# Design review of a nanobody against an Actinomycetes cupin domain-containing protein

The target was a cupin domain-containing protein from Actinomycetes, possibly a single domain of it: MPVATLSGAPEFAFGDAVFRSLAVPSRGSTRFAIWALELAPGMSGDAHSLDCEEVLVIHSGQISARIGTEEIQAGPGDAVIVPPETSLVLRNVTAEPVHATAITSAGFRATLGDTTMIPPWSL

The starting nanobody (VHH) was: QVQLQESGGGLVQAGGSLRVSCAASGRITSNTAIAWFRQAPGKEREFLAAMLWGVFTKYGDSVRGRFTISRDYAKNSVDLQLDGLRPEDTAVYYCAANLRPSLKFGADDYAYWGQGTQVTVSS

In silico complex, binder last:
Amino acid sequence: MPVATLSGAPEFAFGDAVFRSLAVPSRGSTRFAIWALELAPGMSGDAHSLDCEEVLVIHSGQISARIGTEEIQAGPGDAVIVPPETSLVLRNVTAEPVHATAITSAGFRATLGDTTMIPPWSL
Amino acid sequence: QVQLQESGGGLVQAGGSLRVSCAASGRITSNTAIAWFRQAPGKEREFLAAMLWGVFTKYGDSVRGRFTISRDYAKNSVDLQLDGLRPEDTAVYYCAANLRPSLKFGADDYAYWGQGTQVTVSS
């Protein structure tokens, strides 16, 4: 049975966030790209969007986000649902790290400002 | 931390080609951003190209199609191939690095800098 361990996950820094590939195509997933996400205390990410739905399941910490025009907060056990083509800004305004799992479709593209890319942690 | 050493500058005729190399003291990893800038006398440093996570590439508008960034695994370097050189490409070429990749490509967004290598393009 295939197991993609967290201890063996490739790790990518992008700004004050850390991404660890879990269930991604390079590790045997065919339909999903799933990674662990860590947001450092006090971080504020850039506005971005994906061409697919993104779901964030919060494991620890309190996440703040702007989704489109809506401001939200979510804590442990909550799921944040971001529709396709919707602007997202993730923030951690607290003194503790946020740990979450991000769930997306394999093969999605992300847009940040005028740059469209396939994030390497999704491959 | 990271020490950067440029090489490969020199004198070249207009229409010619040159390759500049940026060797880092540590290994180029998935958490590294390496960029090339240039500075002509009396001008601000100009972004030319970047490589993020060893794989993602971005080019400045003025050099797209003429310059190519690539990784040389044998030399542990990030190289910039300069083709179709013109006298206005005469400048000091700088390698810069950041240990936290981002999609911001200003000189102020890079923490580590090499000493520069002179490229002179004659008529």

The site comprised target strand residues E11 to F14, A17, V18, L112, T115 and M117, loop residues G15 and D16, and helical P120 and W121. Numbering is sequential along each chain, not an antibody scheme, and residues belong to the binder unless marked as the target's.

Initially, S30 and N31 in CDR1 hydrogen-bonded to the backbones of target E11 and A13, respectively. In CDR2, W53 lay among hydrophobic target residues, F56 met target M117, and K58 hydrogen-bonded to target T115. CDR3 made contact through R100, P101 and L103. Each candidate was built from and compared with the reference, the best design up to that point. All structures and effects on binding were computational predictions, not measurements.

1. The P101→R/L103→G candidate was predicted to bind far less strongly than the reference. P101 had made a backbone hydrogen bond with target G15, and L103 had rested against target F14, L112 and T115. The candidate could not be placed reliably. Glycine presumably gave up that hydrophobic packing, but neither substitution was tested alone.

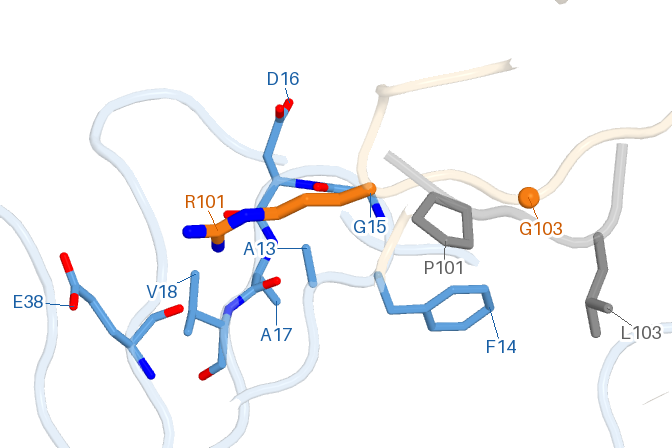
P101→R/L103→G laid onto the earlier pose near target F14, G15 and D16, with old side chains gray, new ones orange and target residues blue. The close-ups each come from a single predicted structure, whose polar contacts are dashed; a bond that most other predictions lack is treated as absent in the text.

2. My reading of the prediction was that F56→L/R100→Q/S102→Q weakened binding. L56 kept the contact with target M117, and Q102 reached target G15, whereas serine had only grazed target F14. Q100 lay against target A13 but lacked arginine's salt bridge to target D16. Losing that charge pair was a plausible cost, though not an isolated one.

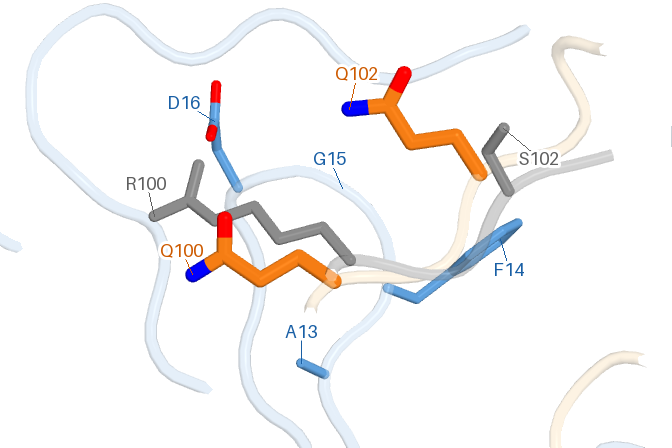
R100→Q/S102→Q beside target A13 to D16.

3. As I saw it, W53→F was a large loss for predicted binding. Tryptophan had contacted target F12, F14, M117, P120 and W121 and hydrogen-bonded to the backbone of target A13. No dependable pose emerged with phenylalanine. Its ring is smaller and has no NH donor, which suggested that aromatic character alone was insufficient here.

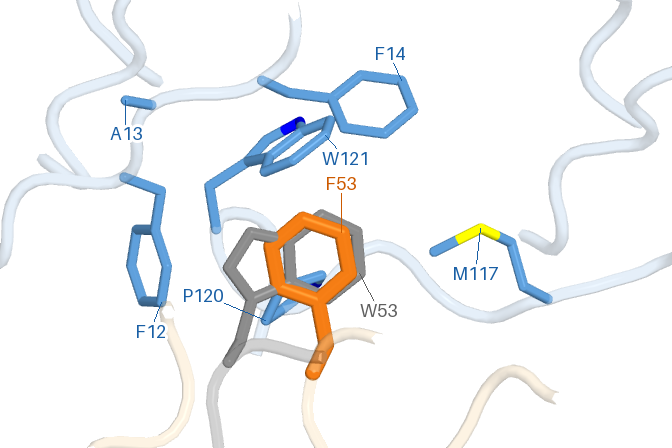
W53→F among target F12, F14, M117, P120 and W121.

4. The computed binding verdict on S102→R was an improvement. Serine had scarcely reached target F14, while arginine lay against target G15, and N31 gained contact with target F12. The longer side chain probably covered the target loop better, with a charge suited to its acidic surroundings. This candidate became the reference.

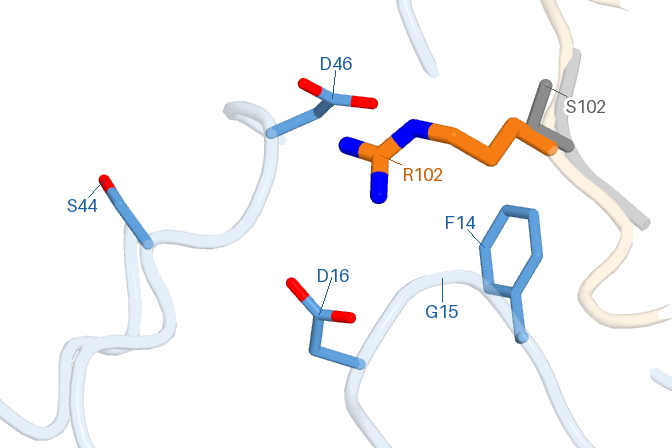
S102→R near target F14, G15, D16, S44 and D46.

5. The F56→Y/P101→Q/R102→K candidate was modelled as binding much more weakly than the reference. F56 now touched target T115 and M117, and tyrosine kept only the latter. Q101 preserved the backbone bond to target G15 but lost proline's packing against target A13, while K102 still met target G15. These small differences did not explain so large a drop, although losing proline's rigidity may have contributed.

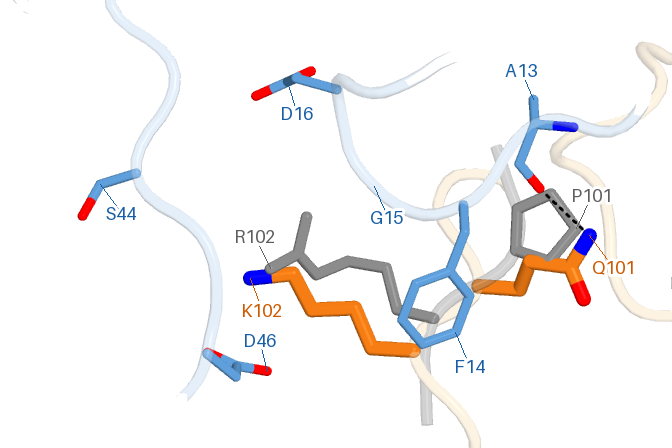
P101→Q/R102→K beside target A13 to D16.

6. I took the prediction to mean that S30→G left binding about unchanged. In this reference S30 had no lasting contact with the target, and glycine made none either, so removing the hydroxyl apparently cost little. Serine stayed.

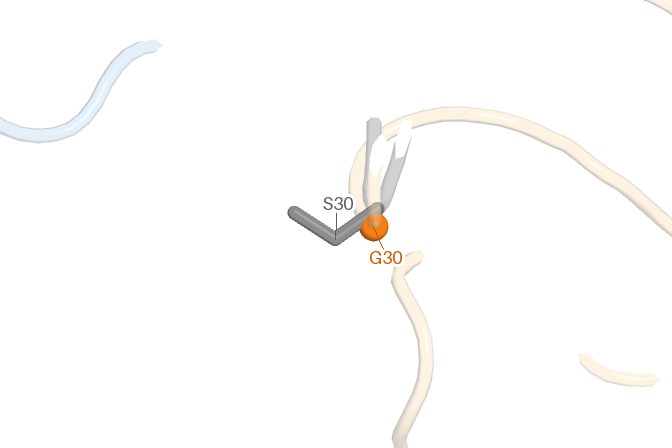
S30→G, with no target residue close enough to draw.

7. To my eye, T29→D was a non-event for predicted binding. Neither residue held a contact with the target, so the added negative charge seemingly had no partner. The reference was unchanged.

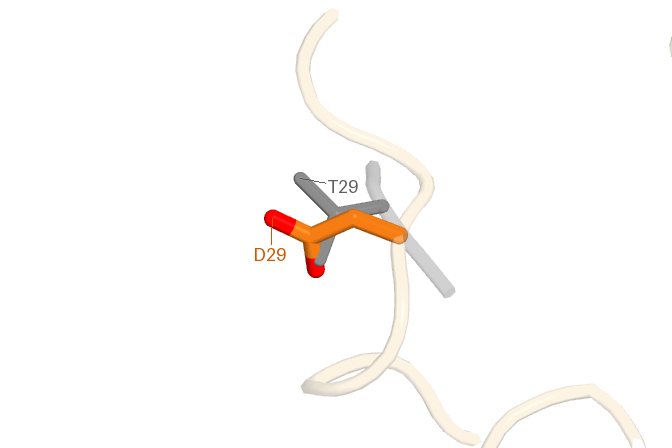
T29→D, with no target residue within drawing range.

8. For L99→W/P101→G/R102→K, the verdict was far worse predicted binding. L99 had only brushed target A13, P101 had engaged target A13 and G15, and R102 had lain against target G15. With no trustworthy pose, the cause stayed open. Extra bulk at 99 or a more flexible backbone at 101 could have disturbed CDR3.

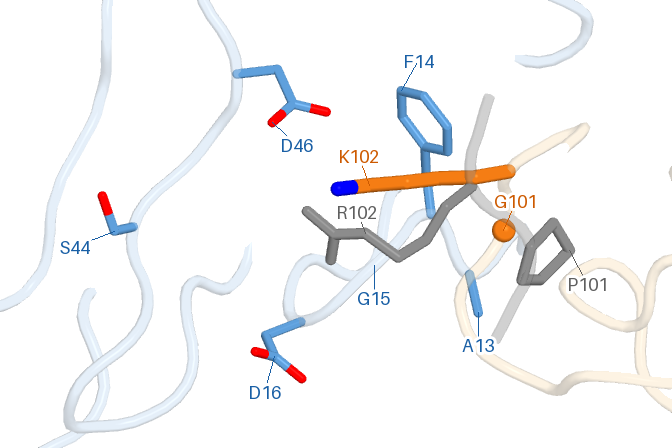
P101→G/R102→K laid onto the earlier pose beside target A13 to D16.

9. The S30→G/V55→T/A107→P candidate was predicted to bind more strongly than the reference. G30 formed a backbone-to-backbone hydrogen bond with target A13, where serine had held no contact, and N31 lost its packing against target F12. T55, like valine, only skimmed target P120, and position 107 remained without a stable contact. Since S30→G alone had been neutral, its companions may have helped indirectly, perhaps through loop shape. All three were carried forward.

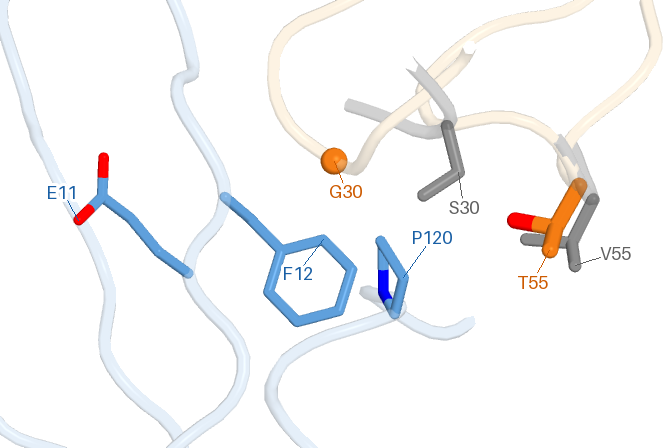
S30→G/V55→T near target E11, F12 and P120, with the old binder laid onto the new pose.

10. My reading was that T29→D/N31→W strengthened predicted binding. N31 had hydrogen-bonded to target E11 and the backbone of target A13. W31 kept the first bond, dropped the second, and extended the packing from target A13 to E11 and V18 as well. D29 made no lasting contact and had been neutral alone, so the broad indole ring was the likelier contributor. R100 lost its salt bridge to target D16, which paired with R102 in this design. Both substitutions entered the reference.

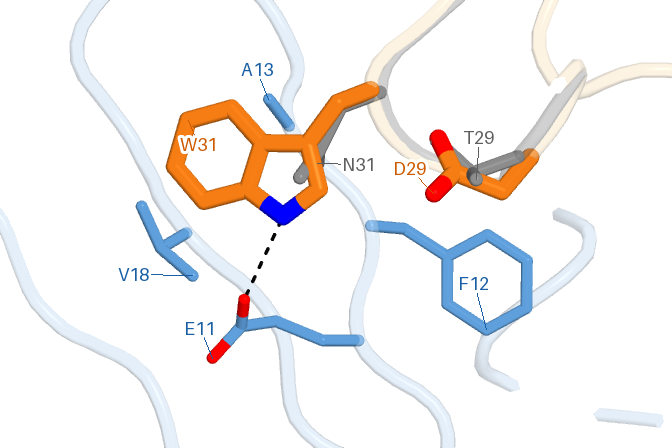
T29→D/N31→W with target E11, F12, A13 and V18.

11. As I saw it, R102→K/L103→I was a heavy loss for modelled binding. R102 had engaged target G15 and D16, and L103 had fitted against target F14, L112 and T115. The candidate had no reliable placement. Charge and hydrophobicity were conserved, so shape probably mattered, whether arginine's flat guanidinium, leucine's branching or both.

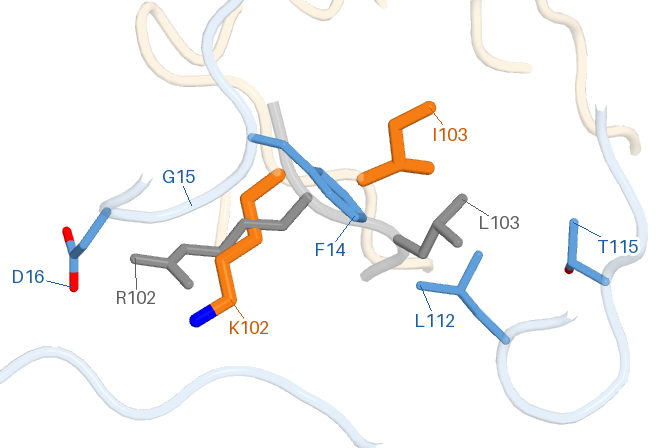
R102→K/L103→I laid onto the earlier pose near target F14, D16, L112 and T115.

12. The verdict on W53→I/K58→L was sharply worsened computed binding. The substitutions removed the indole that spanned the target's hydrophobic patch and the amine that hydrogen-bonded to target T115, and no convincing pose remained. Given candidate 3, losing tryptophan could have sufficed, leaving the role of K58 unresolved.

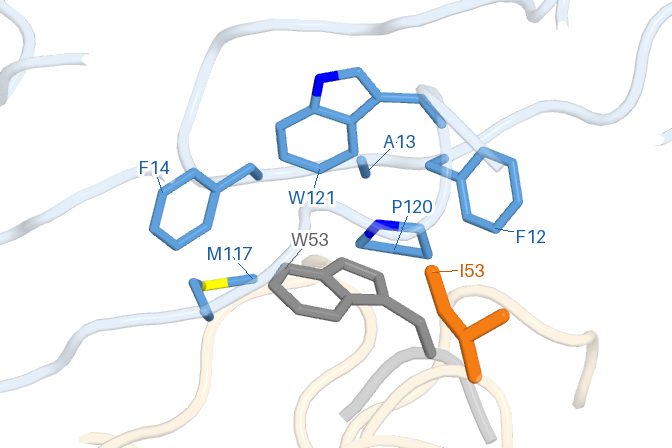
W53→I laid onto the earlier pose among target F12, F14, M117, P120 and W121.

13. The G30→S/W31→N/R102→T candidate was expected to bind far less strongly than the reference. S30 traded the backbone bond with target A13 for contacts with target E11 and F12. N31 engaged target A13 but not E11 or V18, and T102 hardly reached target F14 and G15. R100 moved against target G15 and recovered the salt bridge to target D16, apparently without making up for those losses.

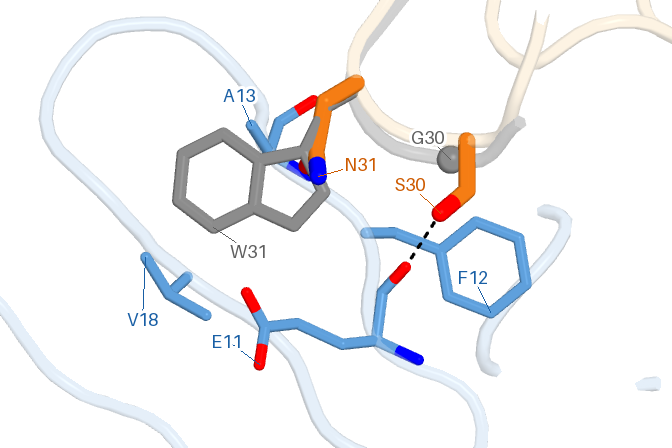
G30→S/W31→N beside target E11, F12, A13 and V18.

14. I judged from the prediction that G30→M greatly weakened binding. Methionine gained packing against target P10 and F12, but the backbone bond to target A13 disappeared, as did the hydrogen bond from W31 to target E11. A bulky side chain probably kept CDR1 from lying closely along the target strand.

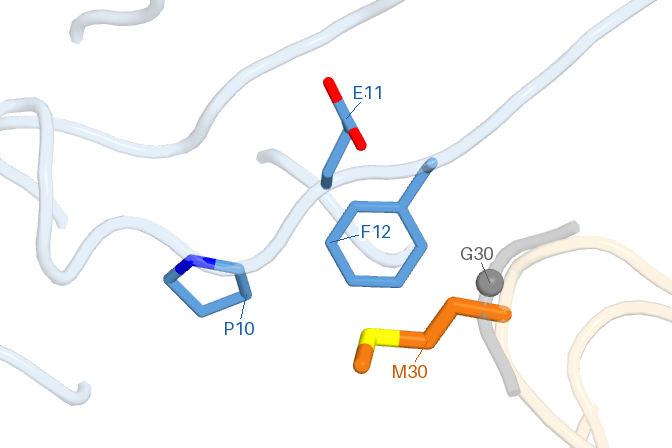
G30→M beside target P10, E11 and F12.

15. To my eye, G30→N/W31→N/R102→T was a loss for predicted binding. N31 again gave up target E11 and V18, and T102 left target G15 and D16 largely to R100, which lost its hydrogen bond to the target G15 backbone. N30 contacted target E11 and F12 while keeping the backbone bond with target A13. Only position 30 differed from candidate 13, so that retained bond may have explained the milder decline.

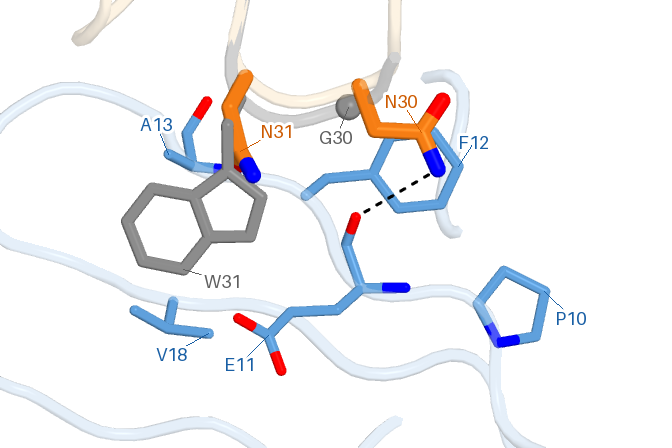
G30→N/W31→N near target P10 to A13 and V18.

16. The computed verdict on G30→S/T55→V/R102→T was weaker binding. S30 kept the bond to target A13 and added contacts with target E11 and F12, while V55 still only grazed target P120. T102 lost arginine's close packing and its salt bridge to target D16. Elsewhere R100 met target G15, K58 paired with target D114 and K104 with target D46, seemingly without compensating.

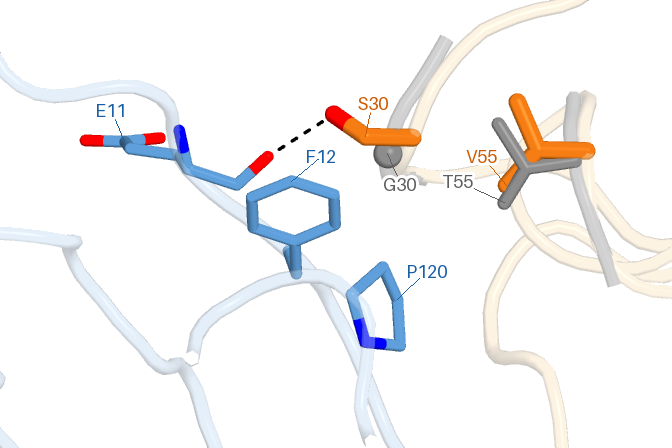
G30→S/T55→V with target E11, F12 and P120.

17. The G30→S candidate was predicted to bind less strongly than the reference. Serine kept the backbone bond to target A13, added a hydrogen bond to the target E11 backbone and touched target F12, while K58 gained a salt bridge to target D114. These contacts did not explain the decline. Glycine may have allowed a backbone shape that mattered in this reference but not in the setting of candidate 6.

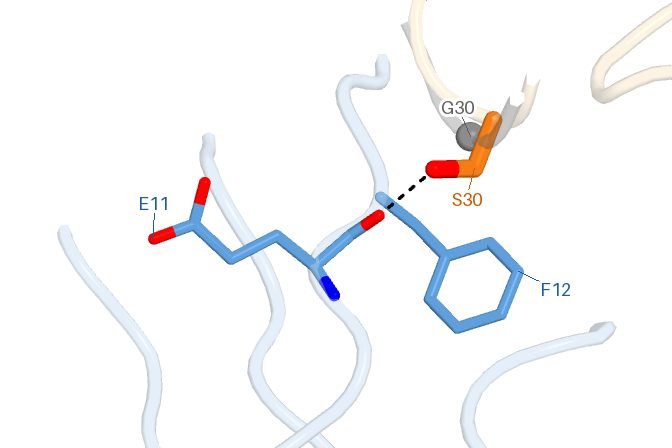
G30→S beside target E11 and F12.

18. My reading was that W53→M/T55→W/R102→H greatly weakened predicted binding. W53 had covered the target's hydrophobic patch, T55 had skimmed target P120, and R102 had paired with target D16. The candidate could not be positioned with confidence. Methionine lacks the indole's breadth and NH, and histidine is short and mostly uncharged, so either could have hurt, as could the bulk at 55.

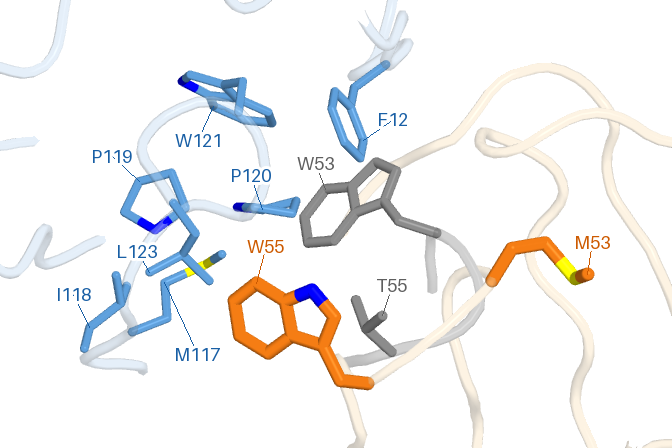
W53→M/T55→W laid onto the earlier pose near target F12 and M117 to W121.

The best design overall was candidate 10: QVQLQESGGGLVQAGGSLRVSCAASGRIDGWTAIAWFRQAPGKEREFLAAMLWGTFTKYGDSVRGRFTISRDYAKNSVDLQLDGLRPEDTAVYYCAANLRPRLKFGPDDYAYWGQGTQVTVSS

It carried T29→D/S30→G/N31→W/V55→T/S102→R/A107→P, had a confidently modelled interface, and was predicted to bind far better than the starting nanobody.

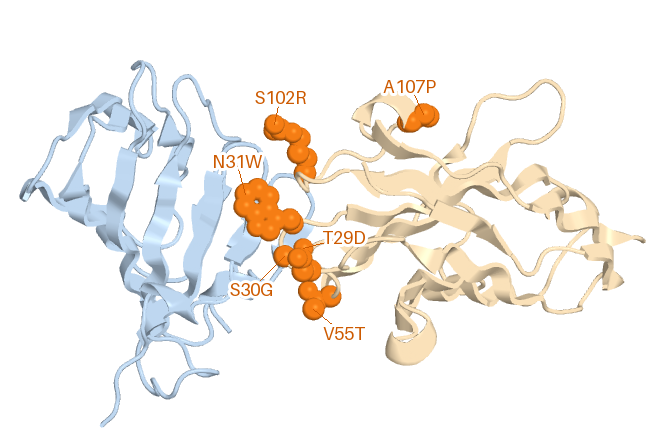
The final complex, with the target pale blue, the binder pale orange and side chains that differ from the start as orange spheres.

The predictions favored a binder that followed the target backbone from A13 to G15 and covered the hydrophobic surfaces beside it. In CDR1, that meant glycine at 30, bonded to the target A13 backbone, and tryptophan at 31, spread over target E11, A13 and V18. In CDR2, it meant tryptophan at 53, offering both a broad ring and a hydrogen bond donor. F56 and K58 added contacts with target M117 and T115, but neither was tested alone.

In CDR3, the predictions favored arginine at 102, against target G15 and D16, with R100 and a rigid P101 bonding to the target G15 backbone and leucine at 103 against target F14, L112 and T115. Support for 100, 101 and 103 came only from combined substitutions. Position 29 appeared tolerant, and the separate effects of T55 and P107 were unknown. The changes to avoid were a smaller residue at 53, a side chain at 30 in the final setting (especially a bulky one), and combined replacements within 101 to 103, even conservative ones. Extra contacts alone were no assurance of stronger predicted binding.